# Nanobody replacements against an SCP2 domain-containing protein

The target is an SCP2 domain-containing protein from Actinomycetota.

Target sequence: MSKKRTMKKRAAWEAKQLKKEMKKAKARKRRRRLLLLSLIAGGVMAAQASRKPKPTPGSGTVTLKDAEPGPLAFMMSEMVKGFLQDPSKKALADKMNVSVAIQDLDNQEMAATMDFKASDVTVSNGAAGADIYIGTELALLLSLSGAGKGKQMLQWLKTEDGKKVVNAVKSGRFKVKGAIKNAPQMALFQKFLTPTG

Starting nanobody, numbered sequentially: QVQLQESGGGLVQAGGSLRLSCAVSGIDFRKAYFYWYRQAPGKQRELVAIILTEDFMVYADSAKGRFTISRDNTKNTVYLQMDNLKPEDTAVYYCNAFYRGQHYWGQGTQVTVSS

Folding the sequences together gives this model.
């Protein structure tokens, strides 16, 4: 066999191996993207309504459980109060019966739980016992609270802040527990958080 | 020992402005989060504002649009700029630090707004 034919066979084998590794990388990226989208894009999952009884609509009241709320508890309570001023957001919350904990992975005391009983929401310090847990870096949590001001969720993922979320998922710095088990409620929660233009 | 010392209070006419300062020592300032609280005579202490980062602040409804919390990491100092003051803003203003899961309080500074 000529040197040219042997070099051609080696190059073809190398191209095949590169294509195989690119497919593996694409599959890993797709799985992480789907996890990320399930955390952020609740609207698609909301069409698959829960079989649980619909909660009685609430008064739109937010209550801080603790006399000395931690920074995340205060932040979350003010954010939820703001969202509940919008009748469409209140209607989303009125379908919810779920608790969601948010925690800074670098400072375990930086944690809060939002307990949605329809649009009556109790916010407490700590992350213990919540139905859904979301853990990540504080800087990213703060970026998510601003995510989608004037932007759609998929376009937001292409922004600098959205790229930080994708990178955090890849590196294990964005942890989610209970989202699949509570998928309809997670979808409602994500739609509740998504700004409406 | 953790110390929070407020200053900059005083008497001001309605519509006026004050800048409160909170000098902080005894903790790693950059790893702490800071609040301003206030307590009017005969009322419960209430949250005014929190600063999580130089660029992320949360305000109670009573403070929105009029008050600005800020921090200077080089001076270990927290500020509350209060504009368009009203008699209802008359209170003792307290600085609070959240550090390693604990709340630390200053002694407070009096703000009095005359009509």
């Amino acid at each position: 066999m000529s040197k040219k034919r042997t070099m051609k066979k080696r190059a073809a084998w190398e191209a095949k191996q590169l294509k195989k590794e690119m497919k593996k990388a694409k599959a890993r990226k797709r799985r992480r993207r789907l996890l990320l989208l399930s955390l952020i894009a609740g609207g698609v999952m909301a069409a698959q309504a829960s079989r649980k009884p619909k909660p009685t609509p609430g008064s739109g009241t937010v209550t801080l459980k603790d006399a000395e709320p931690g920074p995340l508890a205060f932040m979350m309570s003010e954010m939820v109060k703001g969202f509940l001023q919008d009748p469409s957001k209140k209607a989303l919350a009125d379908k919810m019966n779920v608790s969601v904990a948010i925690q800074d992975l670098d400072n375990q005391e930086m944690a809060a739980t939002m307990d949605f009983k329809a649009s009556d929401v109790t916010v407490s310090n700590g992350a213990a016992g919540a139905d859904i847990y979301i853990g990540t870096e504080l800087a990213l949590l703060l970026s998510l609270s601003g995510a989608g001001k004037g932007k759609q969720m998929l376009q937001w993922l292409k922004t600098e802040d959205g790229k930080k979320v994708v990178n955090a998922v890849k590196s294990g710095r964005f942890k989610v527990k209970g989202a699949i088990k509570n998928a309809p409620q997670m979808a409602l929660f994500q739609k509740f958080l998504t700004p409406t233009g | 020992q953790v110390q929070l010392q407020e200053s900059g209070g005083g008497l001001v006419q309605a519509g006026g402005s004050l800048r409160l300062s909170c000098a902080v020592s005894g903790i790693d300032f950059r790893k702490a989060y800071f609040y301003w609280y206030r307590q009017a005579p005969g009322k419960q202490r209430e949250l005014v504002a929190i600063i999580l980062t130089e660029d992320f602040m949360v305000y109670a409804d009573s403070a929105k649009g009029r008050f600005t919390i800020s921090r200077d990491n080089t001076k270990n100092t927290v500020y509350l700029q209060m504009d368009n003051l009203k008699p209802e803003d008359t209170a003792v203003y307290y600085c609070n630090a959240f550090y390693r899961g604990q709340h630390y309080w200053g002694q407070g500074t009096q703000v009095t707004v005359s009509s």

Every structure and outcome here is computed by a prediction model rather than measured, and real binding may differ.

## 1. F56I and F98W

What happens when the starting nanobody, our parent sequence, takes F56I and F98W? The mutant is computed to be highly unfavorable. Originally, binder F56 rests on target M75 and L142, and binder F98 on target P71, E109 and M110. The mutant cannot be placed reliably, leaving the cause unclear.

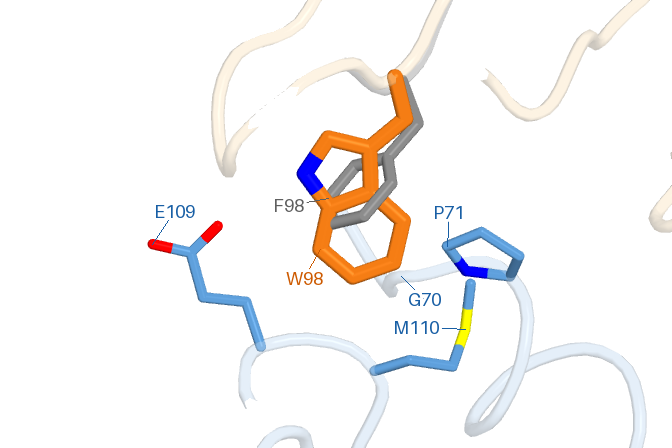
F98W near target P71, E109 and M110, with the old side chain gray, the new orange and target residues blue. Dashes in these pictures mark polar contacts in a single prediction; the text goes by what most predictions agree on, which may be fewer bonds.

## 2. Y59K and H103Y

How about Y59K with H103Y? This pair badly underperforms in silico. In the parent sequence, Y59 only grazes target E78, while H103 lies against target E68. No dependable arrangement emerges to show what either replacement does.

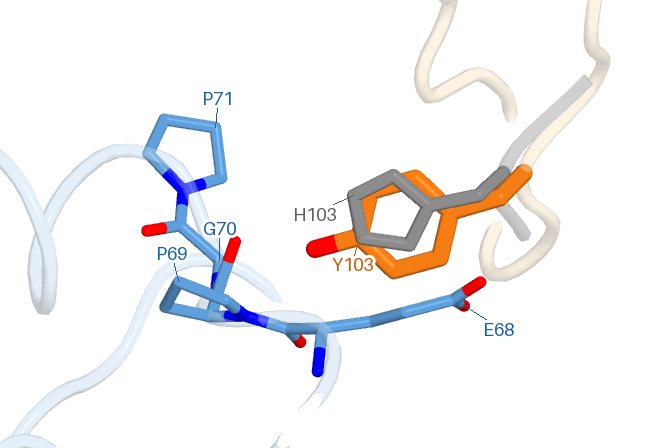
H103Y, overlaid on the parent pose, near target E68 and P69.

## 3. F56V and F98S

Can both phenylalanines shrink, through F56V and F98S? The mutant is expected to be a much weaker binder. Its placement is uncertain, but removing both rings plausibly leaves less nonpolar surface to cover target P71, M75, M110 and L142.

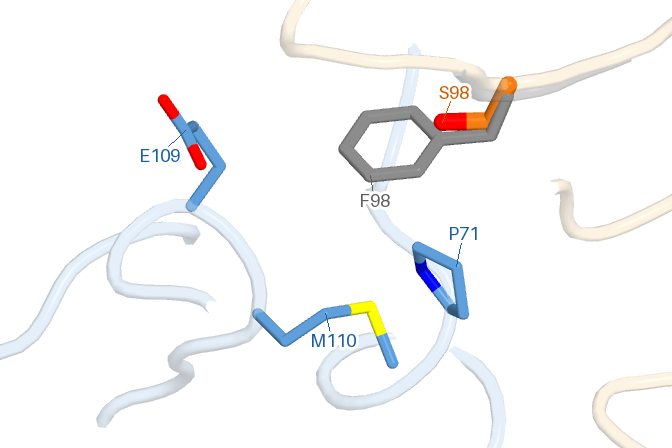
F98S, overlaid on the parent pose, near target P71, E109 and M110.

## 4. L52M and F98W

What if F98W comes with L52M? This mutant outperforms in silico and becomes the parent sequence. In CDR2, L52 hardly reached the target, whereas the longer, flexible M52 settles against target P71, M75 and L138. In CDR3, W98 keeps phenylalanine's partners, and H103 gains a hydrogen bond to the backbone of target E68. Fuller hydrophobic packing is a plausible reason, although neither replacement is tested alone.

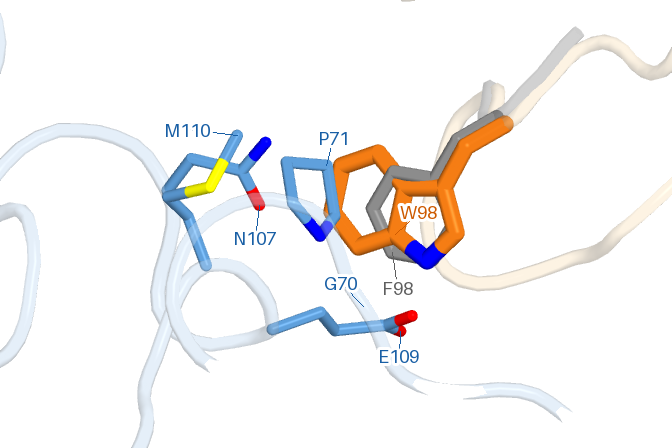
F98W beside target P71, N107, E109 and M110.

## 5. A32S and M52D

How do the more polar A32S and M52D fare? They are computed to be unfavorable. Binder position 32 makes no lasting contact either way. D52 merely brushes target M75, and binder F56 loses target M75 and L142. A carboxylate is costly to strip of water, so it probably suits this nonpolar patch poorly.

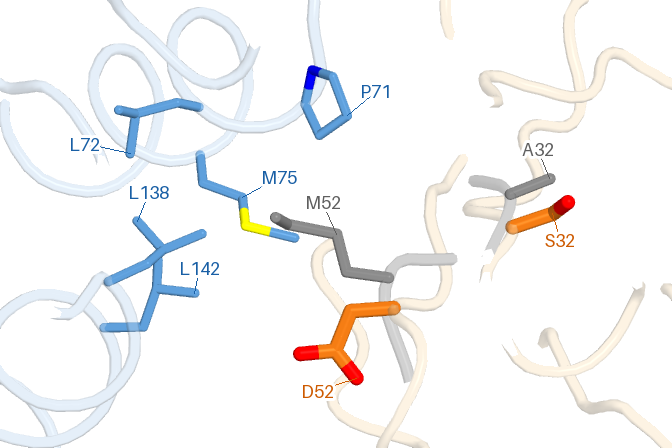
M52D and A32S, with target P71, M75, L138 and L142.

## 6. I50L and G101L

What do two leucines, I50L and G101L, bring? The computed effect is about neutral, so the parent sequence stays. Binder L50 meets target P71 and F74, as isoleucine did. Binder position 101 trades a backbone hydrogen bond to target E109 for side-chain packing, while binder W98 loses that residue. Gains and losses may cancel.

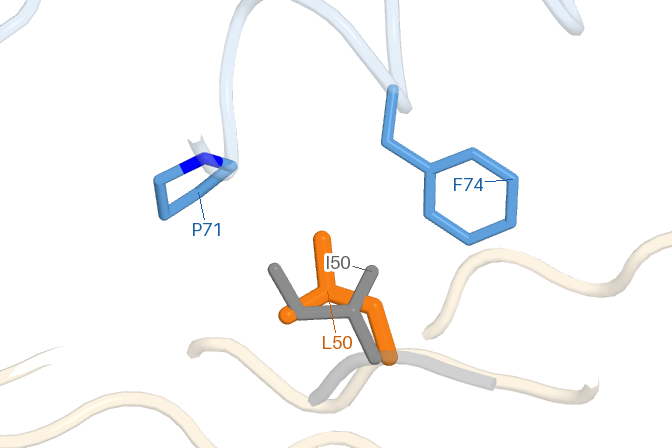
I50L beside target P71 and F74.

## 7. Y33H and I50W

Where do Y33H and I50W lead? Far weaker binding is expected. In the parent sequence, Y33 of CDR1 covers target P71, M110 and L138, and I50 shares P71. Histidine may cover too little, or tryptophan may crowd its neighbors; without a trustworthy structure, both remain guesses.

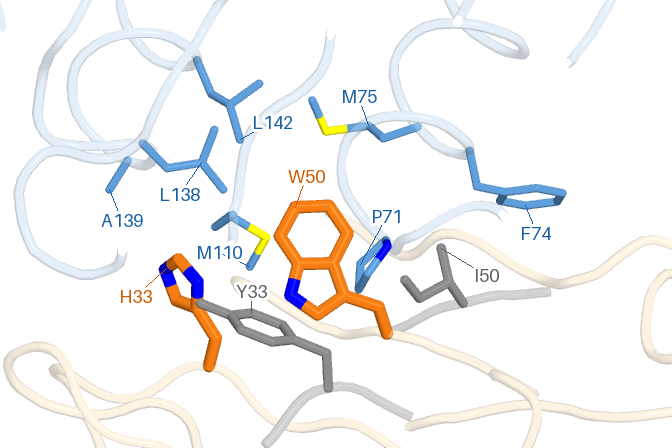
I50W and Y33H, with target P71, F74, M110 and L138.

## 8. V58Y and H103R

What would you expect from V58Y and H103R? The mutant underperforms severely in silico. Binder Y58 hydrogen-bonds to target E78 but gives up valine's contacts with target F74 and M75. Binder R103 forms a salt bridge with target E68. Meanwhile the nanobody shifts: its I50 leaves target P71, and its W105 loses a hydrogen bond to target E68. The new polar contacts apparently cannot repay the disturbed fit.

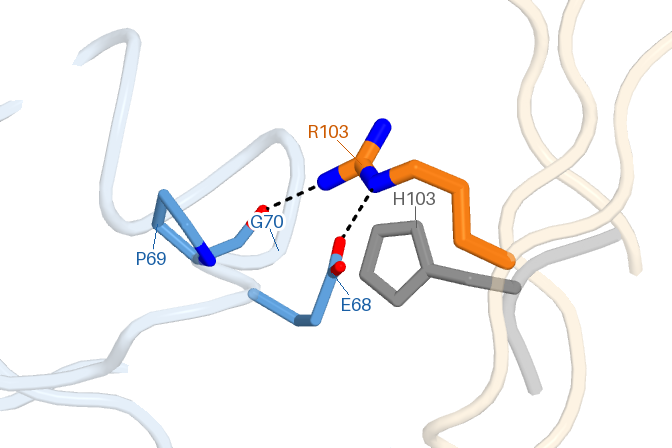
H103R beside target E68, P69 and G70.

## 9. Y33L and F56W

And if one side chain shrinks while another grows, with Y33L and F56W? The result is computed to be strongly unfavorable. The original rings meet a nonpolar target surface that includes L138 and L142. Their shapes may matter, but the mutant's placement is too doubtful to tell.

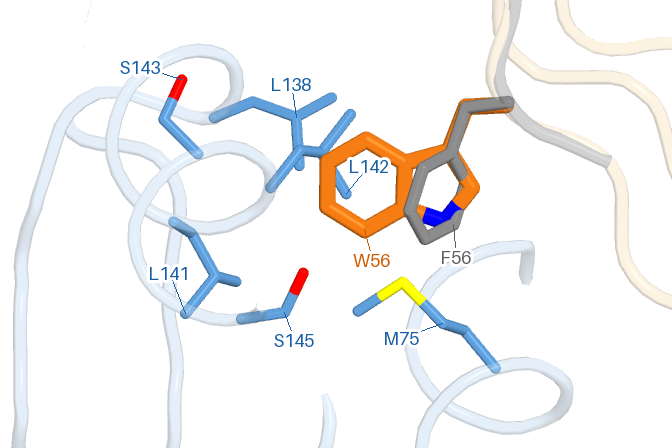
F56W, overlaid on the parent pose, near target M75, L138 and L142.

## 10. I50L and M57P

How does I50L behave alongside M57P? The pair greatly outperforms in silico, giving a new parent sequence. The contacts do not explain this: binder position 50 still touches target P71 and F74, and position 57 has no steady partner before or after. Proline restricts the backbone and might hold CDR2 in a useful shape, but its contribution is not isolated.

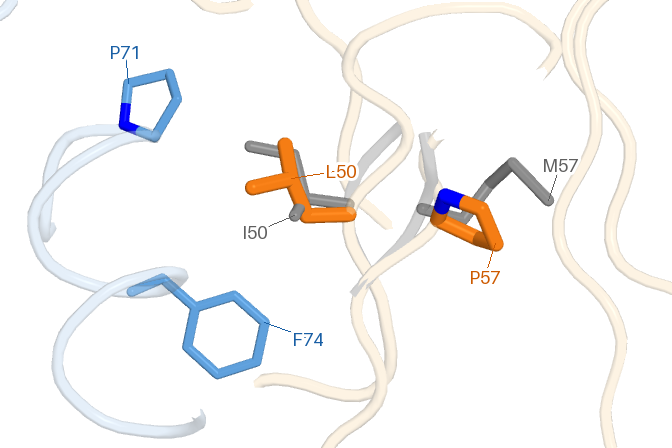
I50L and M57P, with target P71 and F74.

## 11. L50I and W98F

What if L50I and W98F restore two starting residues? A much weaker binder is expected. I50 keeps leucine's partners, but F98 lacks tryptophan's contact with target M110. Binder Y33 and M52 both lose target L138, and M52 also loses target L142, suggesting that the replaced residues help seat their neighbors.

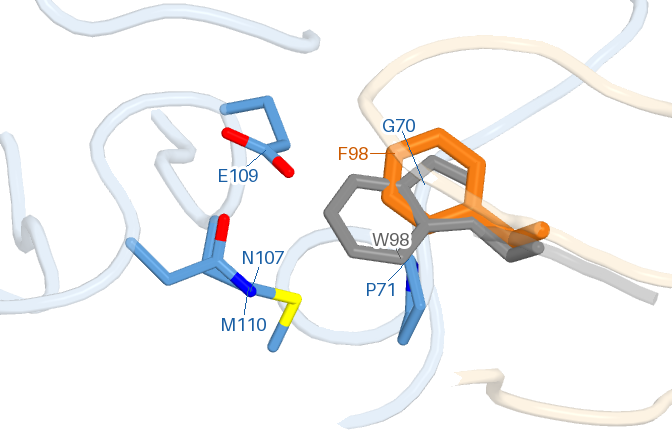
W98F near target P71, E109 and M110.

## 12. L50G and M52S

How does the interface respond to the smaller L50G and M52S? They are computed to be very unfavorable. Binder G50 leaves target P71 and scarcely reaches F74, while binder S52 gives up target P71, L138 and L142. Binder Y35 also loses its hydrogen bonds to the target backbone. The hydrophobic center has probably been hollowed out.

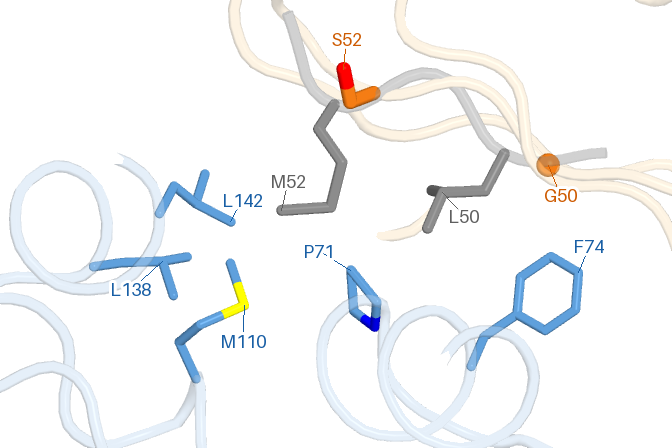
M52S and L50G, with target P71, F74, L138 and L142.

## 13. L50W and T53M

What about going larger, with L50W and T53M? This mutant underperforms by a wide margin in silico. In the parent sequence, L50 sits against target P71 and F74, and T53 just skims target L142. No reliable complex is predicted, perhaps because tryptophan lacks room.

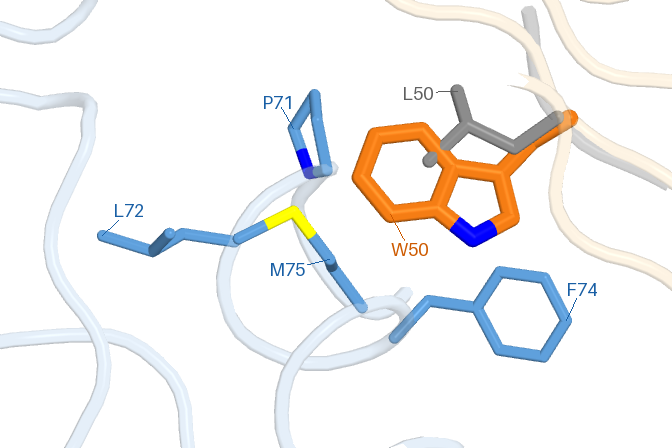
L50W, overlaid on the parent pose, near target P71, F74 and M75.

## 14. Y35Q and G101S

What follows from Y35Q and G101S? Binding is expected to be far weaker. Binder Y35 lay against target P71 and hydrogen-bonded to the backbone of P69 and G70; glutamine makes only glancing contact with P69. Binder S101 gains a hydrogen bond to target E109, which seemingly cannot replace a ring that both packs and positions a hydroxyl.

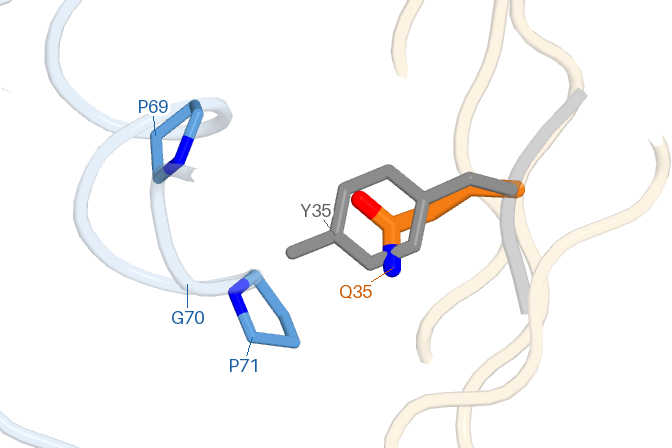
Y35Q near target P69, G70 and P71.

## 15. M52I and V58W

Which way do M52I and V58W move the prediction? The mutant underperforms in silico. Binder I52 adds target M75 and M110 to methionine's partners, and W58 keeps those of valine. However, binder Y35 loses its hydrogen bond to target G70, and binder L47 loses target P69. Touching more residues may matter less than staying seated on this loop.

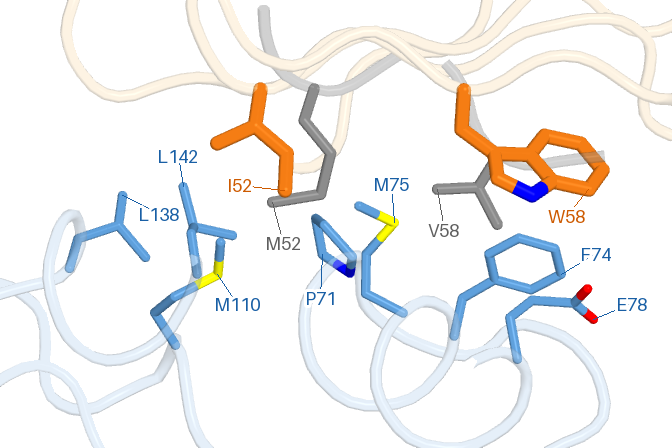
M52I and V58W, with target F74, M75, E78, M110 and L138.

## 16. L50Y and G101N

How do L50Y and G101N compare with the parent sequence? They are computed to be markedly unfavorable. Beforehand, binder L50 nestles against target P71 and F74, and G101 hardly meets target E109. The mutant has no convincing placement, echoing the tryptophan mutants at position 50 and suggesting a size limit there.

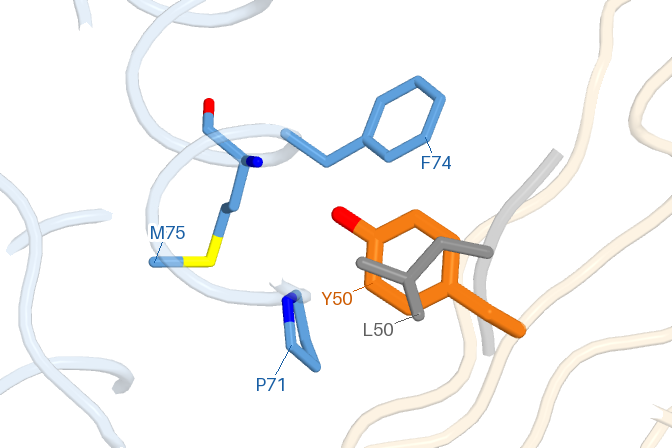
L50Y near target P71, F74 and M75.

## 17. A32S and L50I

Do A32S and L50I make a difference? The mutant is expected to be a weaker binder and is not kept. Binder position 32 still lacks a steady contact, and I50 retains target P71 and F74, but binder M52 loses target L138. Leucine's branching may fit better here, though an indirect effect of A32S remains possible.

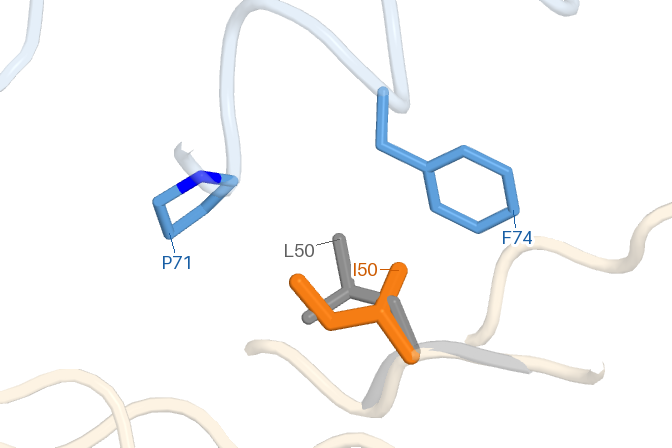
L50I near target P71 and F74, with the parent binder overlaid on the mutant's pose.

## What does this target want from a binder?

The best design carries I50L, L52M, M57P and F98W. It far outperforms the starting nanobody in silico, and its interface is predicted with confidence.

Final sequence: QVQLQESGGGLVQAGGSLRLSCAVSGIDFRKAYFYWYRQAPGKQRELVALIMTEDFPVYADSAKGRFTISRDNTKNTVYLQMDNLKPEDTAVYYCNAWYRGQHYWGQGTQVTVSS

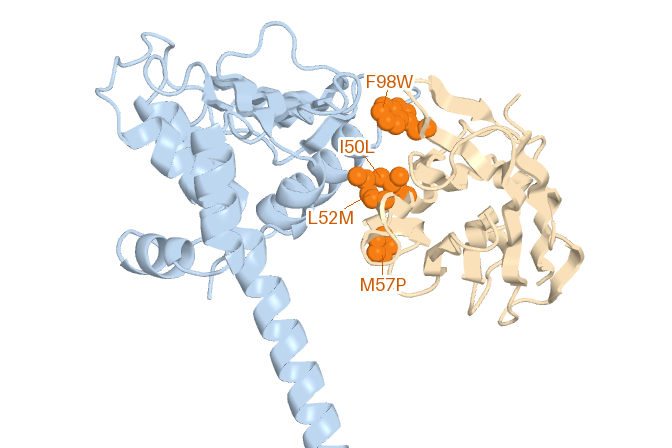
The final complex, with the target pale blue, the binder pale orange, and I50L, L52M, M57P and F98W as orange spheres.

The predictions favor a closely fitted hydrophobic cover over target P71, F74, M75, M110, L138 and L142. The binder supplies aromatic rings at Y33, F56 and W98, moderate aliphatic side chains at L47, L50 and V58, and flexible reach at M52. Proline at 57 accompanies these without steadily touching the target.

Around that center, the modelled interface uses well-placed polar groups. Binder Y35 and H103 hydrogen-bond to the backbone of the target's E68–G70 loop, and binder W105 to E68. Framework R45 and K64 form salt bridges with target E68 and E78, respectively.

The predictions argue against glycine or bulky aromatics at binder position 50, small polar or acidic residues at 52, large rings at 58, and trading established packing for a new polar contact. Because the replacements come in pairs, each of these preferences remains an inference.